# Side-chain substitutions in a minibinder against a YgjP-like metallopeptidase

The target is a YgjP-like metallopeptidase domain-containing protein from Rikenellaceae: METKLQHPLLGEIVLCQTRRARRISLSVRSTGGVRLSFPCNVPRARALAFLESKTDWVIRTRDRLAARAAAHPAPAPCDIEALRSAAKAELPTRVEELARLHGFRYGRVTIRASRTKWGCCTGDNNLSLSLFLMTLPPHLRDFVLLHELCHTVHHDHSPHFHALLDRLTGGNEKLLSRELRSYSIPAR

The starting design is a minibinder of 68 residues: MSYIYRIERFEVEFDANSAVTIRASGDRLSRRAIRRIARDFDVSLDEVEQAYDDNNGDPTVILLEALR

Computed backbone of the complex, before any changes:
Amino acid sequence: METKLQHPLLGEIVLCQTRRARRISLSVRSTGGVRLSFPCNVPRARALAFLESKTDWVIRTRDRLAARAAAHPAPAPCDIEALRSAAKAELPTRVEELARLHGFRYGRVTIRASRTKWGCCTGDNNLSLSLFLMTLPPHLRDFVLLHELCHTVHHDHSPHFHALLDRLTGGNEKLLSRELRSYSIPAR
Amino acid sequence: MSYIYRIERFEVEFDANSAVTIRASGDRLSRRAIRRIARDFDVSLDEVEQAYDDNNGDPTVILLEALR
């Protein structure tokens, strides 16, 4: 259940205690929204103390995200069905090309209207790709596709995963990750 | 997909909605972690070590500097 708290420096905070959480989680969105999630076995007061210890982090992170959004504004919401058509025409073919080039094996590719993830890979090596990948520059689309293909080999974000992705991107994983973080999926 | 960095009891996630999330089950990093962070992000070990000392091992400051 979500509740709302007014914080003197941070404004509105959404608090959420959940059974699924194993750790305290503090999220800052580019819109300035702040969300504090915590496990059922963690008292609200402890979660709030964690938030207090991170107030400066929240402020600086908000500023960082706002600057990035100003530099690379998300495109206005547009014809989703046009994006879906383009994604279906291009992304599965590009996945196959990259997989063939680098020796990956994967299952099904599904195109979805995800607004929270550019892509994901299941334990069965099926790929789910956001149709909003079509709003990215092509080199960043490729980076996301390679990221998901690397997950067919490493299902975590271990040093092995990062080493593989870095090798496939010519030593540019960190640079490309930073660049991708400056783009947002269009809002509704 | 989102970019996730995990170290010890901490995780930082950047998702496609330009959200930044830190997840924690502890209060501070071990001093061992500073070498790994410096290597993983190709940043000055001296800067990471100074951030560690100045912030009593608080991962939010250390990871923000490394992830800049």
């Amino acid at each position: 259940m979500e509740t709302k708290l007014q914080h003197p420096l941070l404004g509105e905070i959404v608090l959420c205690q959940t059974r699924r959480a194993r750790r305290i989680s503090l999220s800052v969105r580019s819109t300035g929204g702040v969300r504090l999630s915590f496990p059922c076995n963690v008292p609200r007061a402890r979660a709030l103390a964690f938030l207090e210890s991170k107030t400066d982090w929240v402020i600086r992170t908000r500023d960082r995200l706002a600057a990035r959004a100003a530099a690379h504004p998300a495109p206005a919401p547009c014809d989703i069905e046009a994006l879906r058509s383009a994604a279906k025409a291009e992304l599965p073919t590009r996945v196959e090309e990259l997989a063939r080039l680098h020796g990956f094996r994967y299952g099904r590719v599904t195109i979805r209207a995800s607004r929270t993830k550019w892509g994901c890979c299941t334990g069965d090596n099926n790929l789910s790709l956001s149709l909003f990948l079509m709003t990215l520059p092509p080199h960043l689309r490729d980076f996301v596709l390679l990221h998901e293909l690397c997950h067919t080999v490493h299902h975590d974000h271990s040093p092995h995963f990062h080493a593989l992705l870095d090798r496939l991107t010519g030593g540019n994983e960190k640079l490309l990750s930073r660049e991708l973080r400056s783009y947002s999926i269009p809002a509704r | 997909m989102s970019y996730i960095y995990r170290i010890e009891r901490f995780e930082v996630e950047f998702d496609a909605n330009s959200a930044v999330t830190i997840r924690a089950s502890g209060d501070r990093l071990s001093r061992r972690a500073i070498r790994r962070i410096a290597r993983d992000f190709d940043v000055s070990l001296d800067e990471v070590e100074q951030a560690y000392d100045d912030n009593n091992g608080d991962p939010t400051v250390i990871l923000l500097e490394a992830l800049r």

In the starting complex, the binder's third strand pairs with target residues Ile24 to Val28. Binder Val20, Ile22, Thr60 and Leu64 gather around Trp57 on a neighboring target helix. Elsewhere, binder Ala16 sits between the target's Thr116–Trp118 loop and Ile185, while binder Met1 reaches target Gly119 and His147.

All structures and outcomes here are computed rather than measured, with each effect judged by comparing predicted interfaces. Each trial modifies the baseline, meaning the best design so far, and is ranked against it.

Trial 1. Asn17→Trp/Leu64→Gln ranks lower than the starting design. Binder Asn17 only grazes the surrounding target loops, whereas Leu64, on the third helix, rests against target Trp57 and Arg64. The variant cannot be placed reliably, so its contacts are unknown. Either crowding by the tryptophan or the loss of a nonpolar helix contact could be responsible.

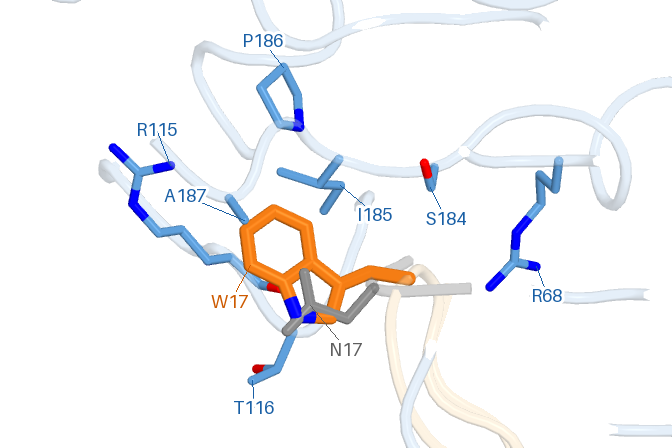
Asn17→Trp near target Arg115, Thr116 and Ile185, with the old side chain in gray, the new one in orange and target residues in blue. Throughout, dashed lines are the polar contacts of just the one model drawn; some don't hold up in repeat predictions, and the text doesn't count them.

Trial 2. Phe14→Ile/Thr60→Ser ranks far higher and becomes the baseline. On the binder's second strand, Ile14 gives up most of the phenylalanine's contact with target Arg181, while Ser60 keeps the threonine's contacts with target Lys54 and Trp57. Binder Met1 and Asn17 gain hydrogen bonds to the target backbone. Smaller side chains may let the binder settle more closely, though neither substitution can take the credit alone.

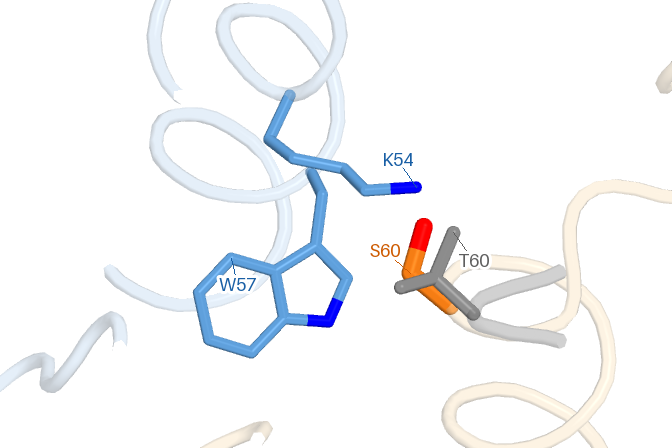
Thr60→Ser beside target Lys54 and Trp57.

Trial 3. With Val61→Leu, the design is more likely to bind, by the model, and the substitution is carried forward. Valine at this third-helix position hardly reaches target Trp57 and Arg60, but the longer leucine lies against the Trp57 ring. That nonpolar contact, perhaps helped by leucine's greater preference for helices, appears to outweigh the hydrogen bonds lost at binder Asn17 and Ser18.

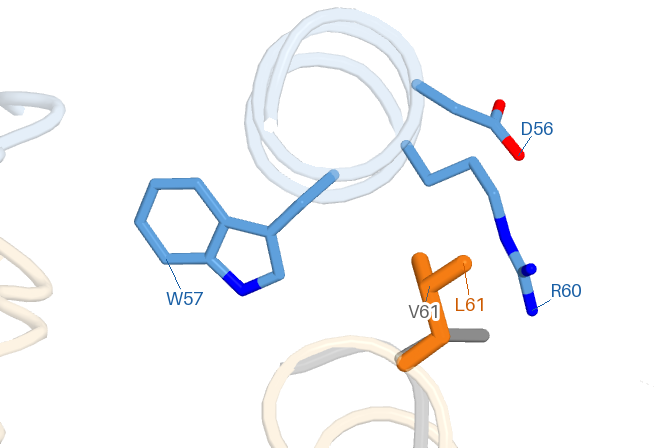
Val61→Leu with target Asp56, Trp57 and Arg60.

Trial 4. Val12→Phe/Ala24→Gly leaves the ranking about the same, and the baseline stays. Binder position 12 makes no lasting target contact with either side chain. At the end of the third strand, glycine gives up alanine's contact with target Phe50 and forms a backbone hydrogen bond with target Ile24, possibly an even exchange.

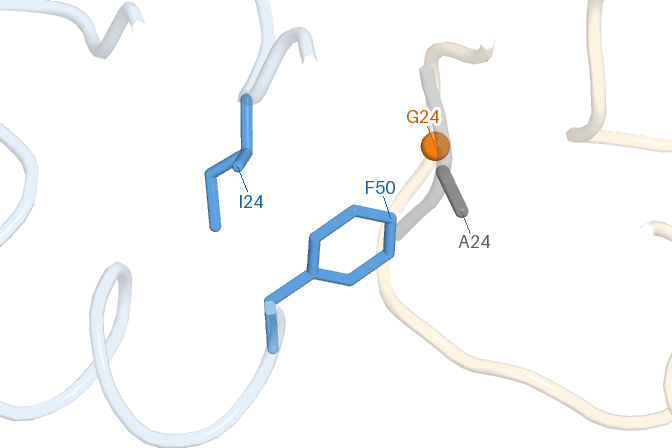
Ala24→Gly next to target Ile24 and Phe50.

Trial 5. Arg9→Asp ranks roughly level with the baseline and is set aside. Reversing a positive charge near target Arg23 could in principle create an attraction. However, both side chains in this binder loop only brush that arginine, and no salt bridge forms, which probably explains the indifference.

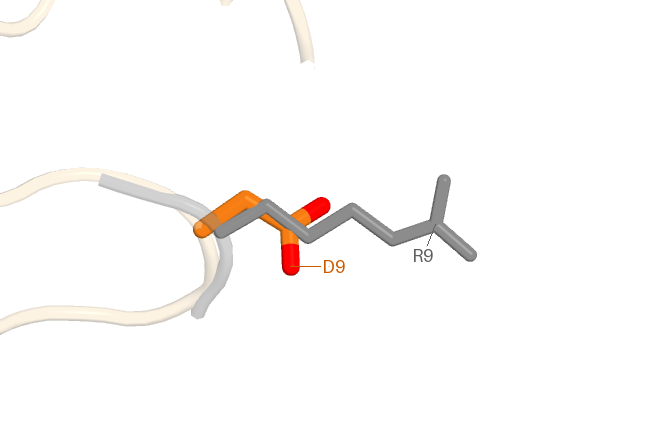
Arg9→Asp, with no target residue close enough to be drawn.

Trial 6. Val20→Leu/Ile22→Glu makes the design far less likely to bind, by the model. Both original residues pair with the target strand through their backbones and touch target Trp57, and binder Ile22 also nestles against target Leu26, Phe50 and Lys54. No dependable arrangement emerges for the variant. Burying a carboxylate in this largely nonpolar patch is a likely cost, although the larger Leu20 may contribute.

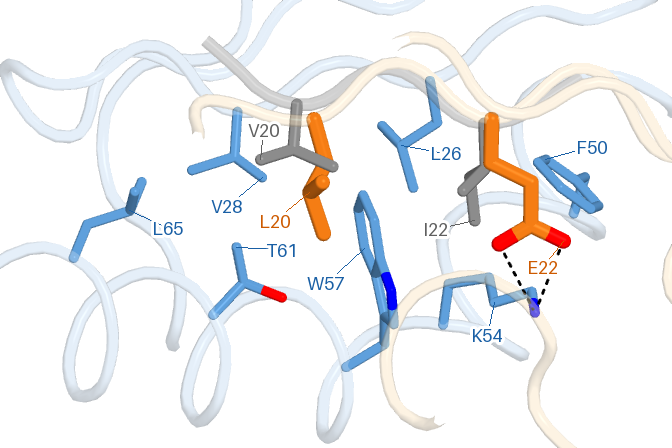
Val20→Leu and Ile22→Glu among target Leu26, Val28, Phe50 and Trp57.

Trial 7. The pair Ala16→Asp/Ser18→Asn ranks lower. Binder Ala16 makes backbone hydrogen bonds with target Thr116 and Ile185, bridging two loops. Aspartate loses both and bonds to the backbone of target Trp118 instead, while binder position 18 switches its hydrogen bond from target Ser184 to the backbone of Arg181. The new bonds seem a poor replacement for the bridge.

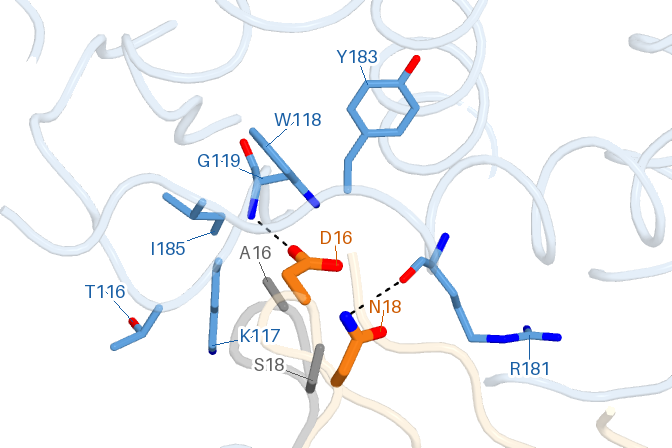
Ala16→Asp and Ser18→Asn with target Thr116, Trp118, Arg181 and Ile185.

Trial 8. Ala16→Ile ranks far lower. The alanine is closely surrounded by target Thr116, Lys117, Trp118 and Ile185, and with isoleucine the binder's placement becomes uncertain. Since the side chain stays nonpolar, the likely problem is size: a space that suits a methyl group may not admit a branched chain.

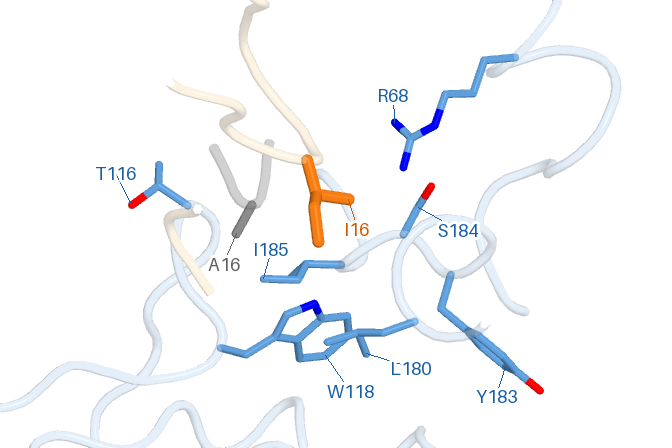
Ala16→Ile amid target Thr116, Trp118, Tyr183 and Ile185.

Trial 9. After Ser60→Ile, binding is far less likely, by the model. Isoleucine still touches target Lys54 and Trp57, but one helical turn away, binder Leu64 loses its contact with target Arg60 and its backbone hydrogen bond to target Arg64. Extra bulk may wedge the helices apart, a reading consistent with the earlier change from threonine to serine.

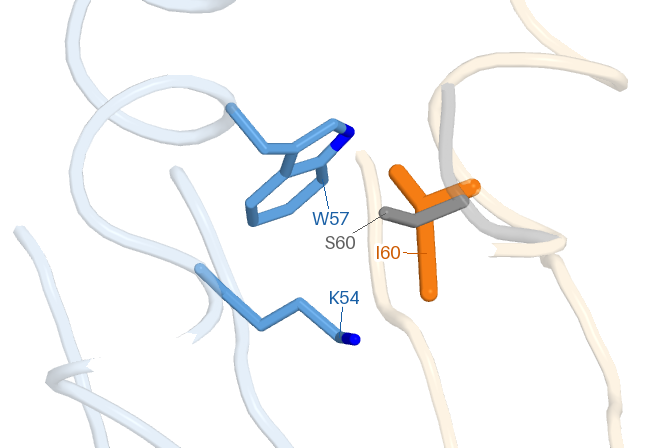
Ser60→Ile beside target Lys54 and Trp57.

Trial 10. Ile14→Trp lowers the ranking. The large ring leans on target Arg181, which isoleucine scarcely reaches, but binder Tyr3 loses its own contact with that arginine. The salt bridge from binder Asp42 to target Lys174 also disappears. An aromatic residue here may cost more in neighboring contacts than it adds, which would also fit the earlier removal of phenylalanine.

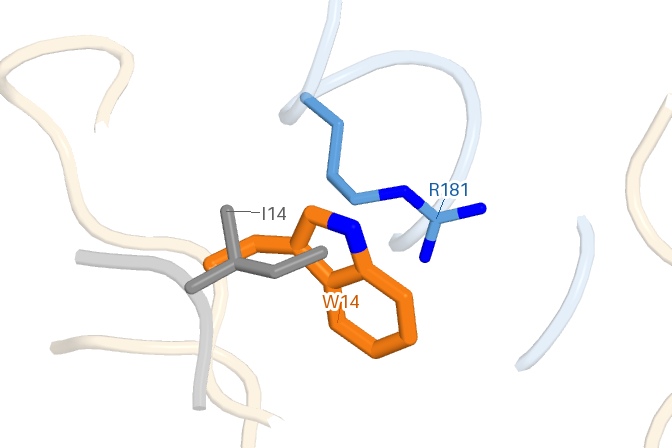
Ile14→Trp next to target Arg181.

Trial 11. The Leu67→Glu variant ranks far lower. Near the end of the binder's third helix, leucine makes only glancing contact with target Arg64, Arg68 and Arg181. Glutamate might seem suited to these positive neighbors, yet no reliable complex is predicted. The contacts do not explain so large a drop; leucine may help support the binder's own fold.

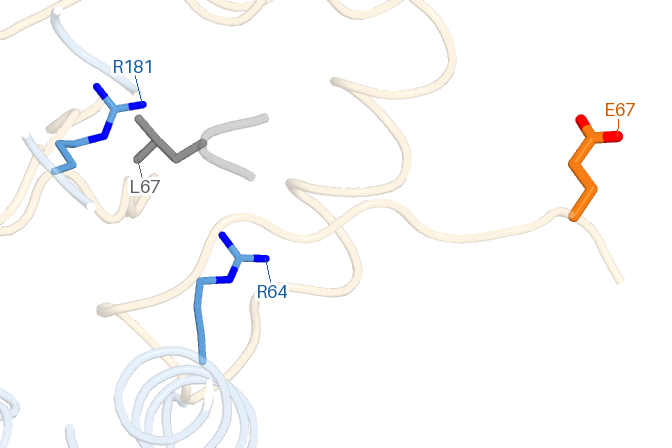
Leu67→Glu near target Arg64 and Arg181, with the variant laid onto the earlier design's pose.

Trial 12. Arg23→Asp/Leu61→Val is far less likely to bind, by the model. Binder Asp23 keeps the contact with target Ser25 and adds a salt bridge to target Arg23, while Val61 meets target Arg64 in place of Trp57. The binder shifts, and its Met1 loses contact with target Phe143, Val144 and Glu148. Undoing the favorable leucine probably contributes, though the aspartate may share the blame.

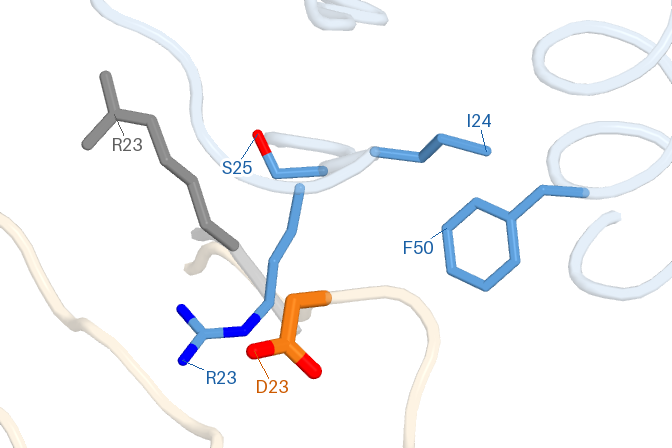
Binder Arg23→Asp near target Arg23 and Ser25, with the old binder laid onto the new pose.

Trial 13. Glu11→Ile ranks lower. Glutamate on the binder's second strand forms a salt bridge with target Arg23, whereas isoleucine finds no steady partner. The binder moves, and its Val20 loses both its backbone pairing with target Val28 and its contacts with target Trp57 and Thr61. The salt bridge may therefore help keep the strands aligned.

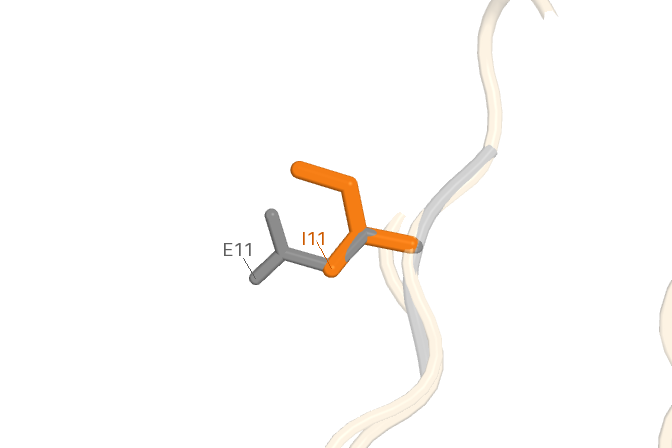
Glu11→Ile, with the old binder laid onto the new pose and no target residue close enough to be drawn.

Trial 14. Arg9→Asp/Ala19→Thr/Ala24→Gly ranks higher, and all three substitutions enter the baseline. Binder Thr19 rests against target Arg29, which alanine hardly reached, and threonine's branched side chain generally suits a strand. Binder Asp9 and Gly24 only skim the target. Both appeared in earlier neutral trials, which points toward Thr19, but no variant isolates it and the combination may matter.

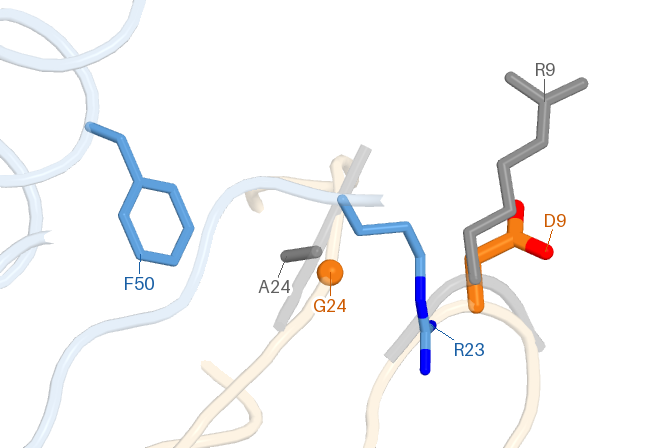
Ala24→Gly and Arg9→Asp with target Arg23 and Phe50.

Trial 15. With Thr19→Glu/Gly24→Phe, the design ranks far lower. Binder Glu19 turns the contact with target Arg29 into a salt bridge, and Phe24 reaches target Lys54 and Trp57. However, the strand slips: target Leu26 now pairs with binder Phe24, and binder Val20 pairs with target Ser30 instead of Val28. Attractive local contacts apparently cannot make up for the changed register.

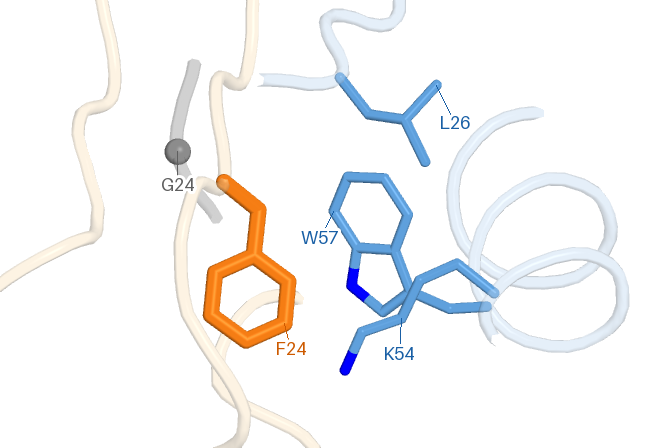
Gly24→Phe with target Leu26, Lys54 and Trp57, the old binder laid onto the new pose.

Trial 16. Arg23→Lys/Leu64→Phe is about as likely to bind as the baseline, by the model, and is not kept. Lysine preserves the positive charge and the contact with target Ser25. Phenylalanine retains leucine's contacts with target Arg60 and Arg64, though not with Trp57. Each substitution conserves the broad chemistry of its position, which may be why the pair is tolerated.

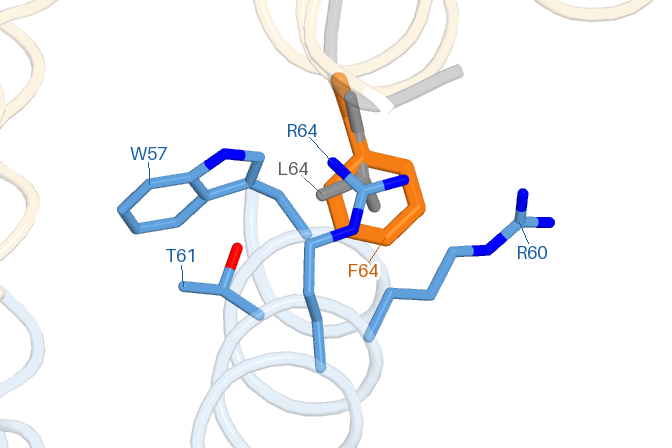
Leu64→Phe among target Trp57, Arg60, Thr61 and Arg64.

Trial 17. Ile4→Ser/Arg23→Asp/Asp40→Gln ranks lower. Binder position 4 has no steady target contact before or after, and position 40 keeps its backbone hydrogen bond to target Lys174. Binder Asp23 gains a salt bridge to target Arg23, but the bridges from binder Glu11 to that arginine and from binder Asp42 to target Lys174 vanish. Binder Asp23 and Glu11 may compete for one partner, or Ser4 may loosen the binder's fold.

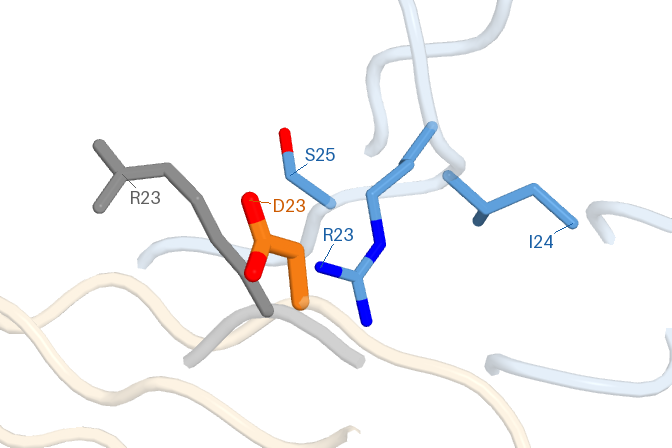
Binder Arg23→Asp beside target Arg23, Ile24 and Ser25.

The best design overall comes from trial 14 and ranks far higher than the start, with a confidently predicted interface. It carries Arg9→Asp/Phe14→Ile/Ala19→Thr/Ala24→Gly/Thr60→Ser/Val61→Leu.

Its sequence is: MSYIYRIEDFEVEIDANSTVTIRGSGDRLSRRAIRRIARDFDVSLDEVEQAYDDNNGDPSLILLEALR

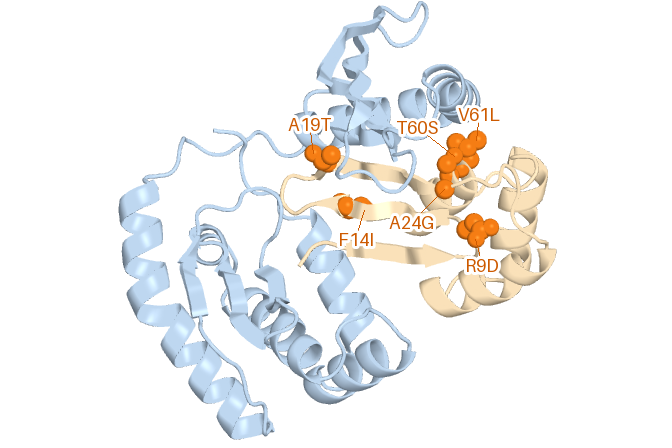
The whole final complex, with the target in pale blue, the binder in pale orange and the side chains that differ from the start as orange spheres.

The predictions favor a binder whose third strand pairs in register with target Leu26 and Val28, presenting nonpolar Val20 and Ile22 to the patch around target Trp57. On the binder's third helix, they favor a small residue at 60, leucine over valine at 61, a nonpolar residue at 64 and leucine over glutamate at 67. Between the target loops, they favor the small Ala16 with its backbone hydrogen bonds. Binder Glu11 supplies the preferred acidic partner for target Arg23, isoleucine is preferred to tryptophan at binder position 14, and binder Thr19 plausibly helps against target Arg29.

The predictions disfavor added bulk at binder positions 14, 16 and 60 and, on the evidence of combined substitutions, an acid at 22 or 23 and changes that slide the strand. Against this target, a new salt bridge or larger contact tends to rank lower when it comes at the expense of the existing backbone pairing and neighboring contacts.